Biochemist: The target is a bacterial replication protein, or possibly one domain of it. The site in question spans several strands, their neighbouring loops and the N-terminal segment.

The target sequence is MTDVDNQKQDGRVRNWSWIVYPDSAPENWRSILDETGEKWIESPLHDKDINETTNEIKKPHWHIIVSFKNKKSYEQALDIAKPLHSPDPI

The starting antibody Fv is VH: QVQLVQSGAEVKKPGASVKLSCKASGYTFTDYYMHWVRQAPGQSLEWLGWIDPEDGDTQYSQKFQDRVTITRDTSARTSYMELSSLRSGDTAVYFCARSDFPGSPSILFYWGKGTLVTVSS VL: DIQMTQSPDSLAVSLGERATINCKSSQSLYLEDTKLNYLAWYQQKPGQPPKVLIYWGSTRASGVPDRFSASGSGTDFTLTISSLQAADVAVYYCHQGRSIPITFGQGTKVEIK

The two are predicted to dock like this:
């Protein structure tokens, strides 16, 4: 996230991002996000990205940005990412 | 409909301060950052800072950090920008502008019509 | 601070012809974590506030005609007006939203030839 997108207060920020994998996320993952009442966006599906360490194609994924109405801690963002079976939020 | 209504034109002498207002309507005031941007005659746009109206947190351009104060009154759905120690180079139109989260967190989708501040001796 | 440099400073184009404006940033505007370019294009007509045309480098804002398009990534960006109309006479600004302070290019004045 950019410093324009976030202003930290005790490690809490409005904007958090993480990855959603079609292979592991619930089919209704977008509805799960919608039900939070928070604003969010998704990237196009990324299915050609390369892991520079292994030189292998990364698993297909979307990049998600959530913009919370109130600043959230890492643990609060993680609580939203867990039902999506996503890796740790950034 | 989103509307940002700004206060009227100001004429000031060098050394004075000015406080401008921007009243918001048509949306939940505390959901979106408010930015302040100025434009000197015939010149480009210059960002002054922003406020998160939910908690009052601000971020300022380092160029203006010593002279600019951005505040808000949530009950009035109004942001204020105060610029102190005015000089002739501060003559500009001052805009408030709202971002649009999450789709465009840094992009200024809605603009007030601007307030002309003239600083002359 | 990220400097934004536009070229040309002014541009005269015949009605119906293509107008092309370039913008270069002193640092990359692409963020790997979001896969976005934090670059927008604004149009400003005399006596009016700016109006966003393009954001994220190439996404057209709602209500903006198809003749406006944009491309680029990282540090080099281009705004194209495919068939200039009289209503397109304005000053155009590129803008970066990656780093504080938010900065704008110097502007490009587009006129009818």
């Amino acid at each position: 996230m950019t410093d324009v997108d976030n202003q930290k207060q005790d490690g809490r920020v409005r904007n958090w991002s993480w990855i959603v994998y079609p292979d592991s996320a619930p089919e209704n993952w977008r509805s799960i996000l919608d039900e939070t009442g928070e604003k969010w966006i998704e990237s196009p599906l990324h299915d050609k990205d390369i892991n520079e360490t292994t030189n292998e194609i990364k698993k297909p994924h979307w990049h998600i940005i959530v913009s919370f109405k109130n600043k959230k801690s890492y643990e609060q963002a993680l609580d939203i990412a867990k039902p999506l079976h996503s890796p740790d939020p950034i | 409909q989103v509307q940002l209504v700004q206060s009227g034109a100001e004429v000031k002498k060098p050394g004075a301060s000015v406080k401008l207002s921007c009243k918001a309507s048509g949306y939940t005031f505390t959901d979106y950052y408010m930015h302040w941007v100025r434009q000197a005659p015939g010149q480009s746009l210059e960002w002054l800072g922003w406020i998160d109206p939910e908690d009052g947190d601000t971020q300022y351009s380092q160029k203006f950090q010593d002279r600019v104060t951005i505040t808000r009154d949530t009950s009035a759905r109004t942001s204020y920008m105060e610029l102190s120690s005015l000089r002739s180079g501060d003559t500009a139109v001052y805009f408030c502008a709202r971002s649009d989260f999450p789709g465009s967190p840094s992009i200024l989708f809605y603009w007030g019509k601007g307030t002309l501040v003239t600083v002359s001796s | 601070d990220i400097q934004m440099t536009q070229s040309p400073d002014s541009l005269a184009v015949s009605l119906g012809e293509r107008a092309t404006i370039n913008c270069k940033s002193s640092q990359s505007l692409y963020l790997e974590d979001t896969k976005l370019n934090y670059l927008a294009w604004y149009q400003q007509k005399p006596g009016q506030p700016p109006k966003v045309l393009i954001y994220w480098g190439s996404t057209r804002a709602s209500g903006v005609p198809d003749r406006f398009s944009a491309s680029g990534s990282g540090t080099d960006f281009t705004l194209t007006i495919s068939s200039l109309q009289a209503a397109d006479v304005a000053v155009y600004y590129c803008h970066q939203g990656r780093s504080i302070p938010i900065t704008f290019g110097q502007g490009t004045k587009v006129e009818i030839k």

Structural biologist: Every structure and outcome here is predicted, not measured. HC and LC mark the binder's heavy and light chains, and numbering runs sequentially along each chain. The starting Fv has no reliable placement on the target.

Biochemist: Suppose the first round introduces HC P102->S. What happens to binding?

Structural biologist: It probably weakens. Serine should loosen CDR-H3, but neither version docks convincingly, so no contact explains the drop.

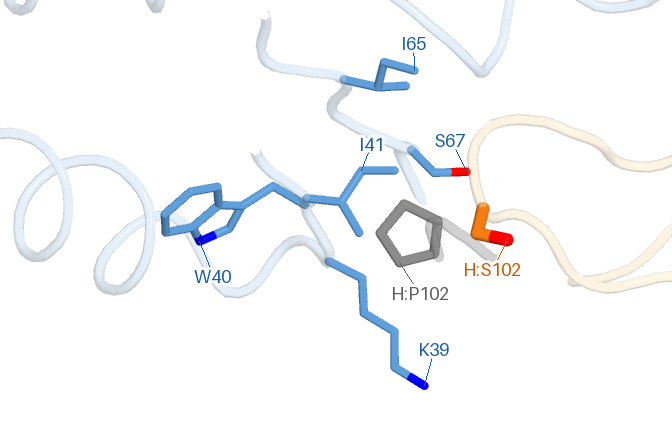
HC P102->S, with the old side chain gray, the new one orange and target residues, including K39, I41 and S67, blue. Dashes in these pictures mark polar contacts in a single prediction; the discussion ignores those that don't recur across predictions.

Biochemist: Will HC D52->Y let the binder engage more strongly?

Structural biologist: No, less strongly, by prediction. CDR-H2 trades a negative charge for a bulky ring, and the placement stays uncertain.

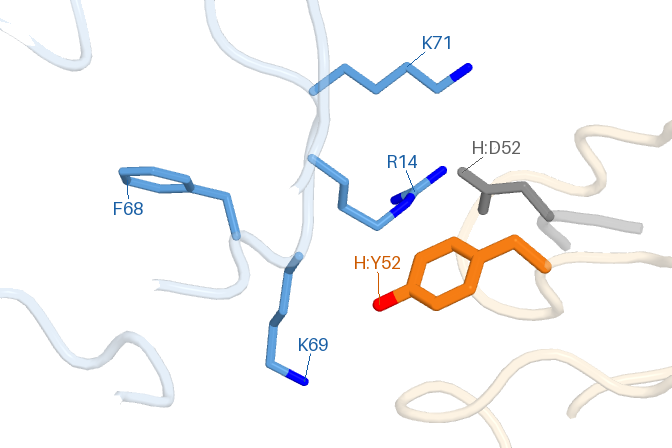
HC D52->Y with target R14, F68, K69 and K71.

Biochemist: Do HC D57->W and HC G103->R impair binding?

Structural biologist: Yes, predicted binding suffers. They add bulk to CDR-H2 and CDR-H3, but without a credible complex I can't blame either.

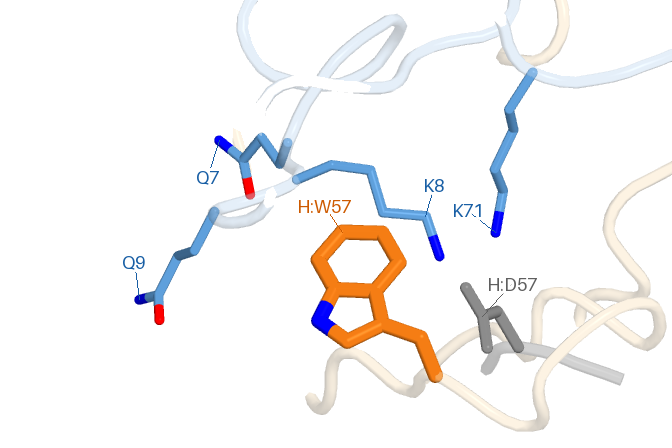
HC D57->W with target Q7, K8, Q9 and K71.

Biochemist: Is HC P102->E with LC S99->Q worth it?

Structural biologist: Probably not; binding is predicted to fall. Longer polar side chains in CDR-H3 and CDR-L3 leave the interface undefined.

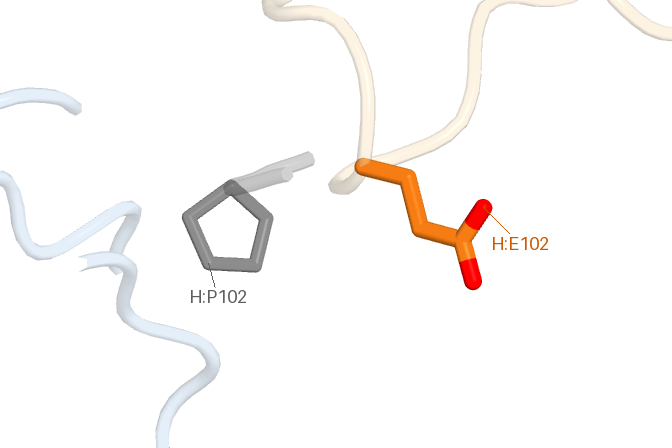
HC P102->E, with the old binder overlaid on the new pose and no target residue close enough to draw.

Biochemist: Do HC E54->M and LC L31->R make it stickier?

Structural biologist: No, less sticky in the model. CDR-H2 loses an acid and CDR-L1 gains a base, with no dependable contacts to interpret. The starting Fv remains the parent sequence.

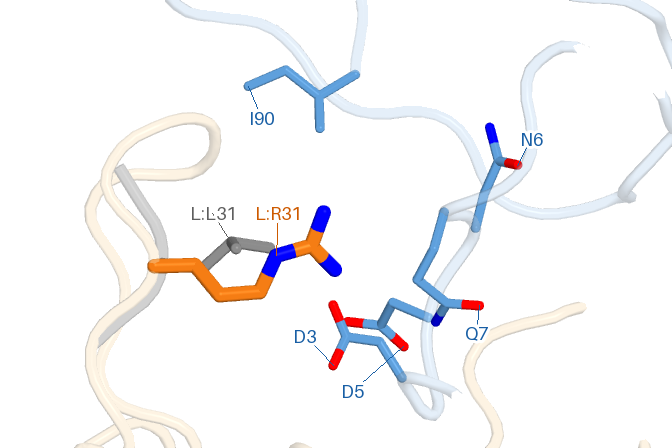
LC L31->R with target D3, D5, N6 and Q7, the old binder overlaid on the new pose.

Biochemist: Suppose LC T34->M and LC I102->L go in. What happens?

Structural biologist: Predicted binding improves greatly, and a defined interface appears. In CDR-L1, LC M34 lies against target I41, E42, S43, H63 and I65, where a long, flexible, nonpolar side chain plausibly fits the strand surface. LC L102, in CDR-L3, only grazes target V4. The contacts point to methionine, though this round cannot separate the two. Both enter the parent sequence.

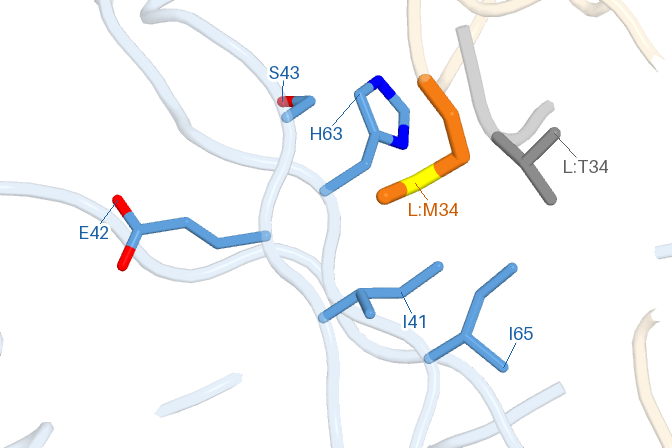
LC T34->M with target I41, E42, S43, H63 and I65, the old binder overlaid on the new pose.

Biochemist: Will LC D33->H with LC Y38->S strengthen engagement?

Structural biologist: No, it is predicted to be far weaker, and the placement becomes unreliable again. In the parent, LC D33 hydrogen-bonds through its backbone to target H46 and rests on H63, while LC Y38 has no consistent partner. Either substitution might disturb how CDR-L1 sits.

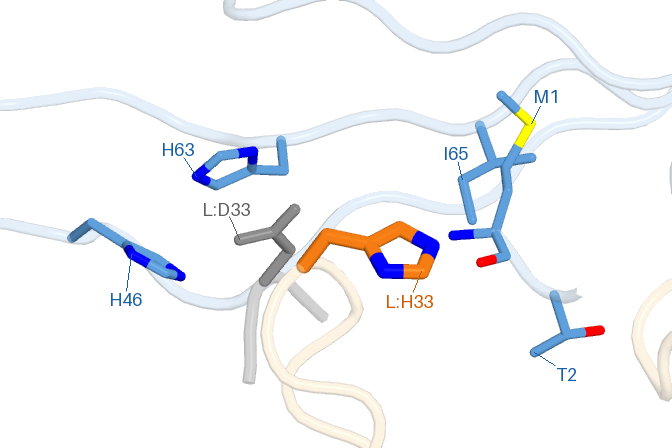
LC D33->H with target H46, H63 and I65, the variant overlaid on the earlier pose.

Biochemist: Do HC W50->L and HC F109->N impair binding?

Structural biologist: No, they improve it in the model. HC position 50, in CDR-H2, touches target V4 with either side chain, and HC position 109, in CDR-H3, makes no lasting contact either way. The gains lie elsewhere: HC Y33 meets target V4, HC Q59 hydrogen-bonds to that valine's backbone, and HC S104 to target T2. Smaller side chains may let the loops settle against the N-terminal segment. Both are carried forward.

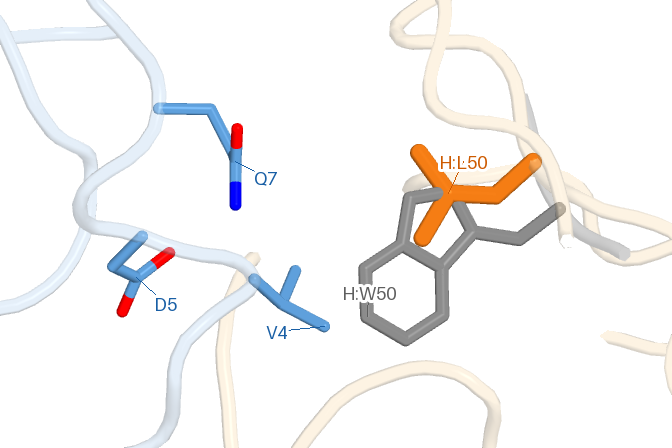
HC W50->L with target V4, D5 and Q7.

Biochemist: What about the reversion LC M34->T? Worth it?

Structural biologist: Probably not; expected binding falls. Threonine reaches target M1 and I65 but gives up I41, E42, S43 and H63. Next door, LC D33 loses target H46 and H63, and LC K35 loses P44. A new salt bridge from LC K35 to target D49, and LC L31 contacts with target M1 and T2, apparently don't compensate. This isolates methionine's contribution and suggests that it anchors the loop, so it stays.

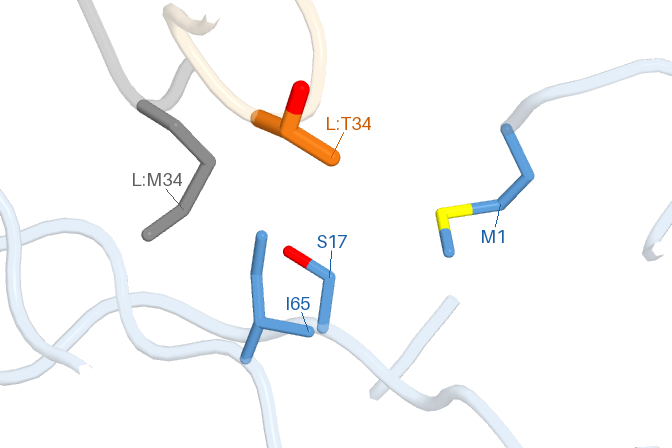
LC M34->T with target M1, S17 and I65, the old binder overlaid on the new pose.

Biochemist: Do HC D52->E and LC S99->T make it stickier?

Structural biologist: No, much less sticky, by prediction. HC D52 forms salt bridges with target R14 and K71; glutamate keeps the first but merely touches K71. HC D57 loses its own K71 bridge, HC E54 leaves target N70, and HC P102 leaves S67, although HC G103 and P105 gain contacts with target N15 and V4. LC position 99 meets target D3 either way. I suspect the longer acid upsets a closely spaced charge network, but it isn't tested alone.

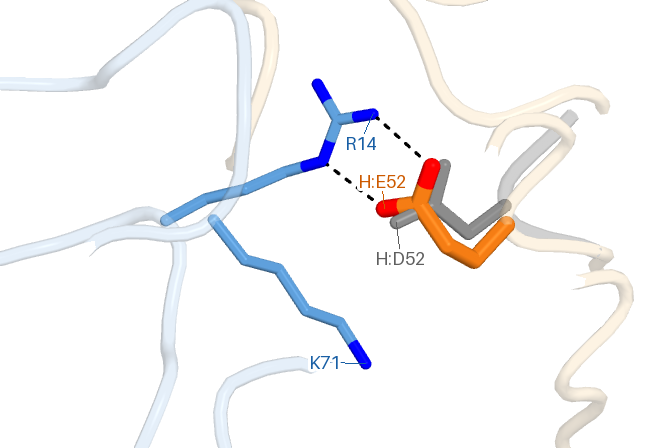
HC D52->E with target R14 and K71.

Biochemist: Suppose the round brings HC Y32->Q and HC D55->Y. What then?

Structural biologist: Modelled binding weakens sharply, and the complex is no longer well defined. HC Y32, in CDR-H1, only brushes target R14 in the parent, whereas HC D55 pairs with target K71. Removing that charge is the likelier cause, though the lost ring could matter too.

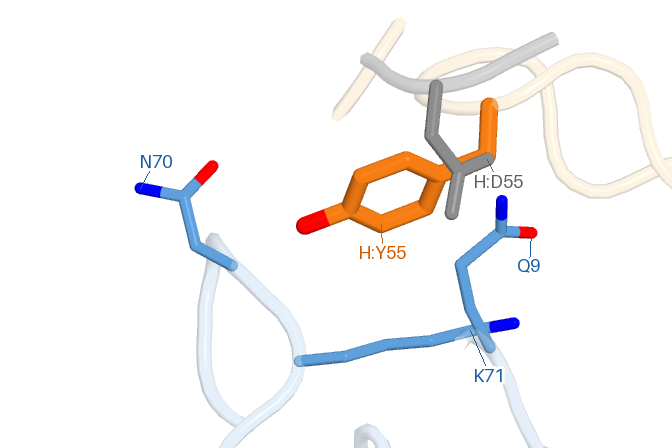
HC D55->Y with target Q9, N70 and K71.

Biochemist: Will HC F101->L and HC S106->V give a stronger hold?

Structural biologist: No, the predicted hold is about the same. In CDR-H3, leucine keeps phenylalanine's contact with target K39 but not I41, and valine drops serine's faint touch on target V4. HC Y32 gains a hydrogen bond to target K39 while HC S104 loses T2, perhaps an even trade. The parent sequence stands.

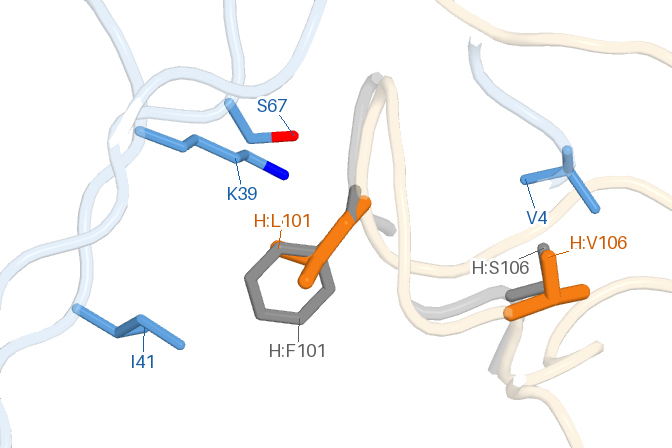
HC F101->L and HC S106->V with target V4, K39, I41 and S67.

Biochemist: Does LC K35->Y impair binding?

Structural biologist: Yes, according to the prediction. Both side chains lie against target P44 and H46, so the local contacts don't explain it. Elsewhere HC S104 loses target T2, but that also happens in the previous round without a net penalty.

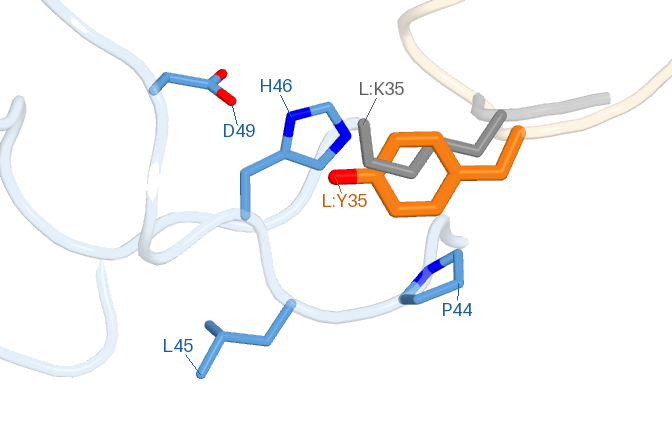
LC K35->Y with target P44, L45, H46 and D49.

Biochemist: Is LC L31->D worth making?

Structural biologist: Probably, yes; a gain in binding is predicted. This CDR-L1 leucine only skims target M1 and I65, whereas aspartate hydrogen-bonds to the backbone of M1. A short polar group seems to suit the exposed chain end, even though HC L50 loses contact with target V4. It joins the parent sequence.

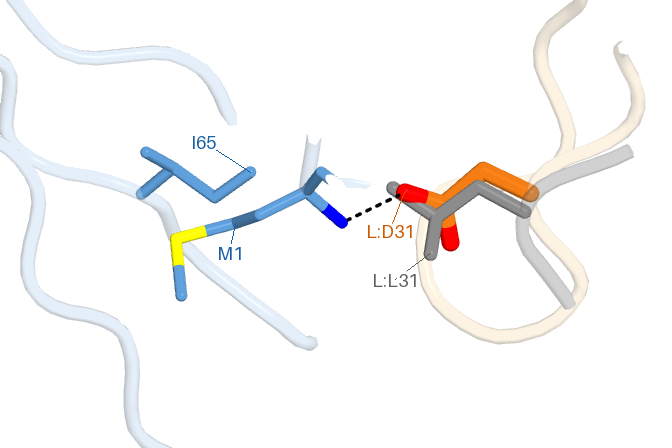
LC L31->D with target M1 and I65.

Biochemist: Do HC Y33->F and HC D52->P make it stickier?

Structural biologist: No, less sticky in the model. Without its hydroxyl, HC position 33 in CDR-H1 still touches target D5 and R14, but loses the D5 hydrogen bond and the V4 contact. Proline rests on target R14 but cannot form salt bridges with it or K71. The backbones of HC T30 and D31 also release R14, although new contacts include a bridge from HC D31 to target K69. Both substitutions remove polar bonds, so either could contribute.

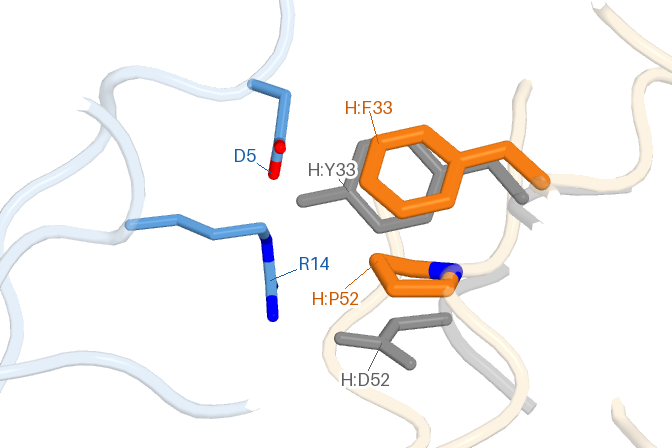
HC Y33->F and HC D52->P with target D5 and R14, the old binder overlaid on the new pose.

Biochemist: Suppose LC Y38->F is introduced. What happens to binding?

Structural biologist: It is predicted to weaken greatly. In the current parent, this CDR-L1 tyrosine lies against target M1 and T2 and hydrogen-bonds to the M1 backbone. Phenylalanine retains only T2. As the hydroxyl is the sole difference, it probably helps pin the target's N-terminus.

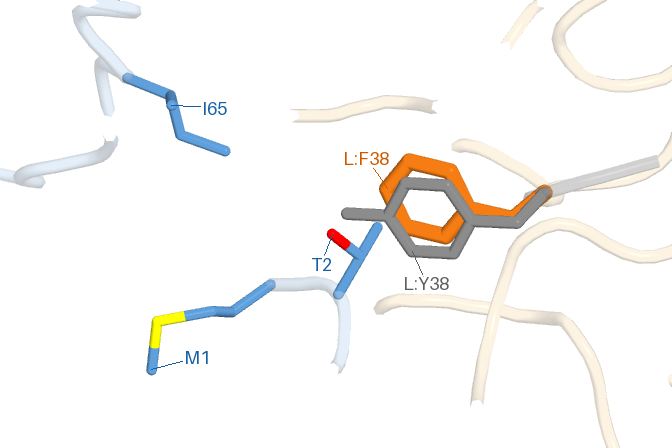
LC Y38->F with target M1, T2 and I65.

Biochemist: Which design comes out best?

Structural biologist: The one carrying HC W50->L, HC F109->N, LC L31->D, LC T34->M and LC I102->L. Its interface is confidently modelled, and its predicted binding is far better than at the start.

Its sequence is VH: QVQLVQSGAEVKKPGASVKLSCKASGYTFTDYYMHWVRQAPGQSLEWLGLIDPEDGDTQYSQKFQDRVTITRDTSARTSYMELSSLRSGDTAVYFCARSDFPGSPSILNYWGKGTLVTVSS VL: DIQMTQSPDSLAVSLGERATINCKSSQSLYDEDMKLNYLAWYQQKPGQPPKVLIYWGSTRASGVPDRFSASGSGTDFTLTISSLQAADVAVYYCHQGRSIPLTFGQGTKVEIK

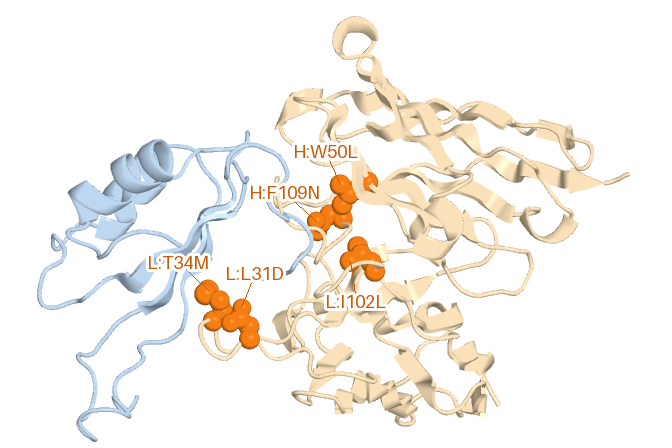
The whole final complex, with the target pale blue, the binder pale orange and side chains that differ from the start as orange spheres.

Biochemist: So what does this target want from a binder?

Structural biologist: The predictions favor a long nonpolar side chain, LC M34, against target I41, H63 and I65, flanked by LC D33 and K35 at target H46. Along the N-terminal segment they favor hydrogen-bonding partners: LC D31 and Y38 for target M1, HC Q59 for V4, and HC Y33 for D5. Short acids suit the basic patch, with HC D52, D55 and D57 around target K71, and HC D52 also reaching R14. HC F101, P102 and G103 cover the surface around target K39 and S67, where leucine appears tolerable at HC position 101.

They disfavor threonine at LC position 34, tyrosine at LC position 35 and removing the LC Y38 hydroxyl. Lengthening or neutralizing the CDR-H2 aspartates also looks risky, though that evidence comes mostly from paired substitutions.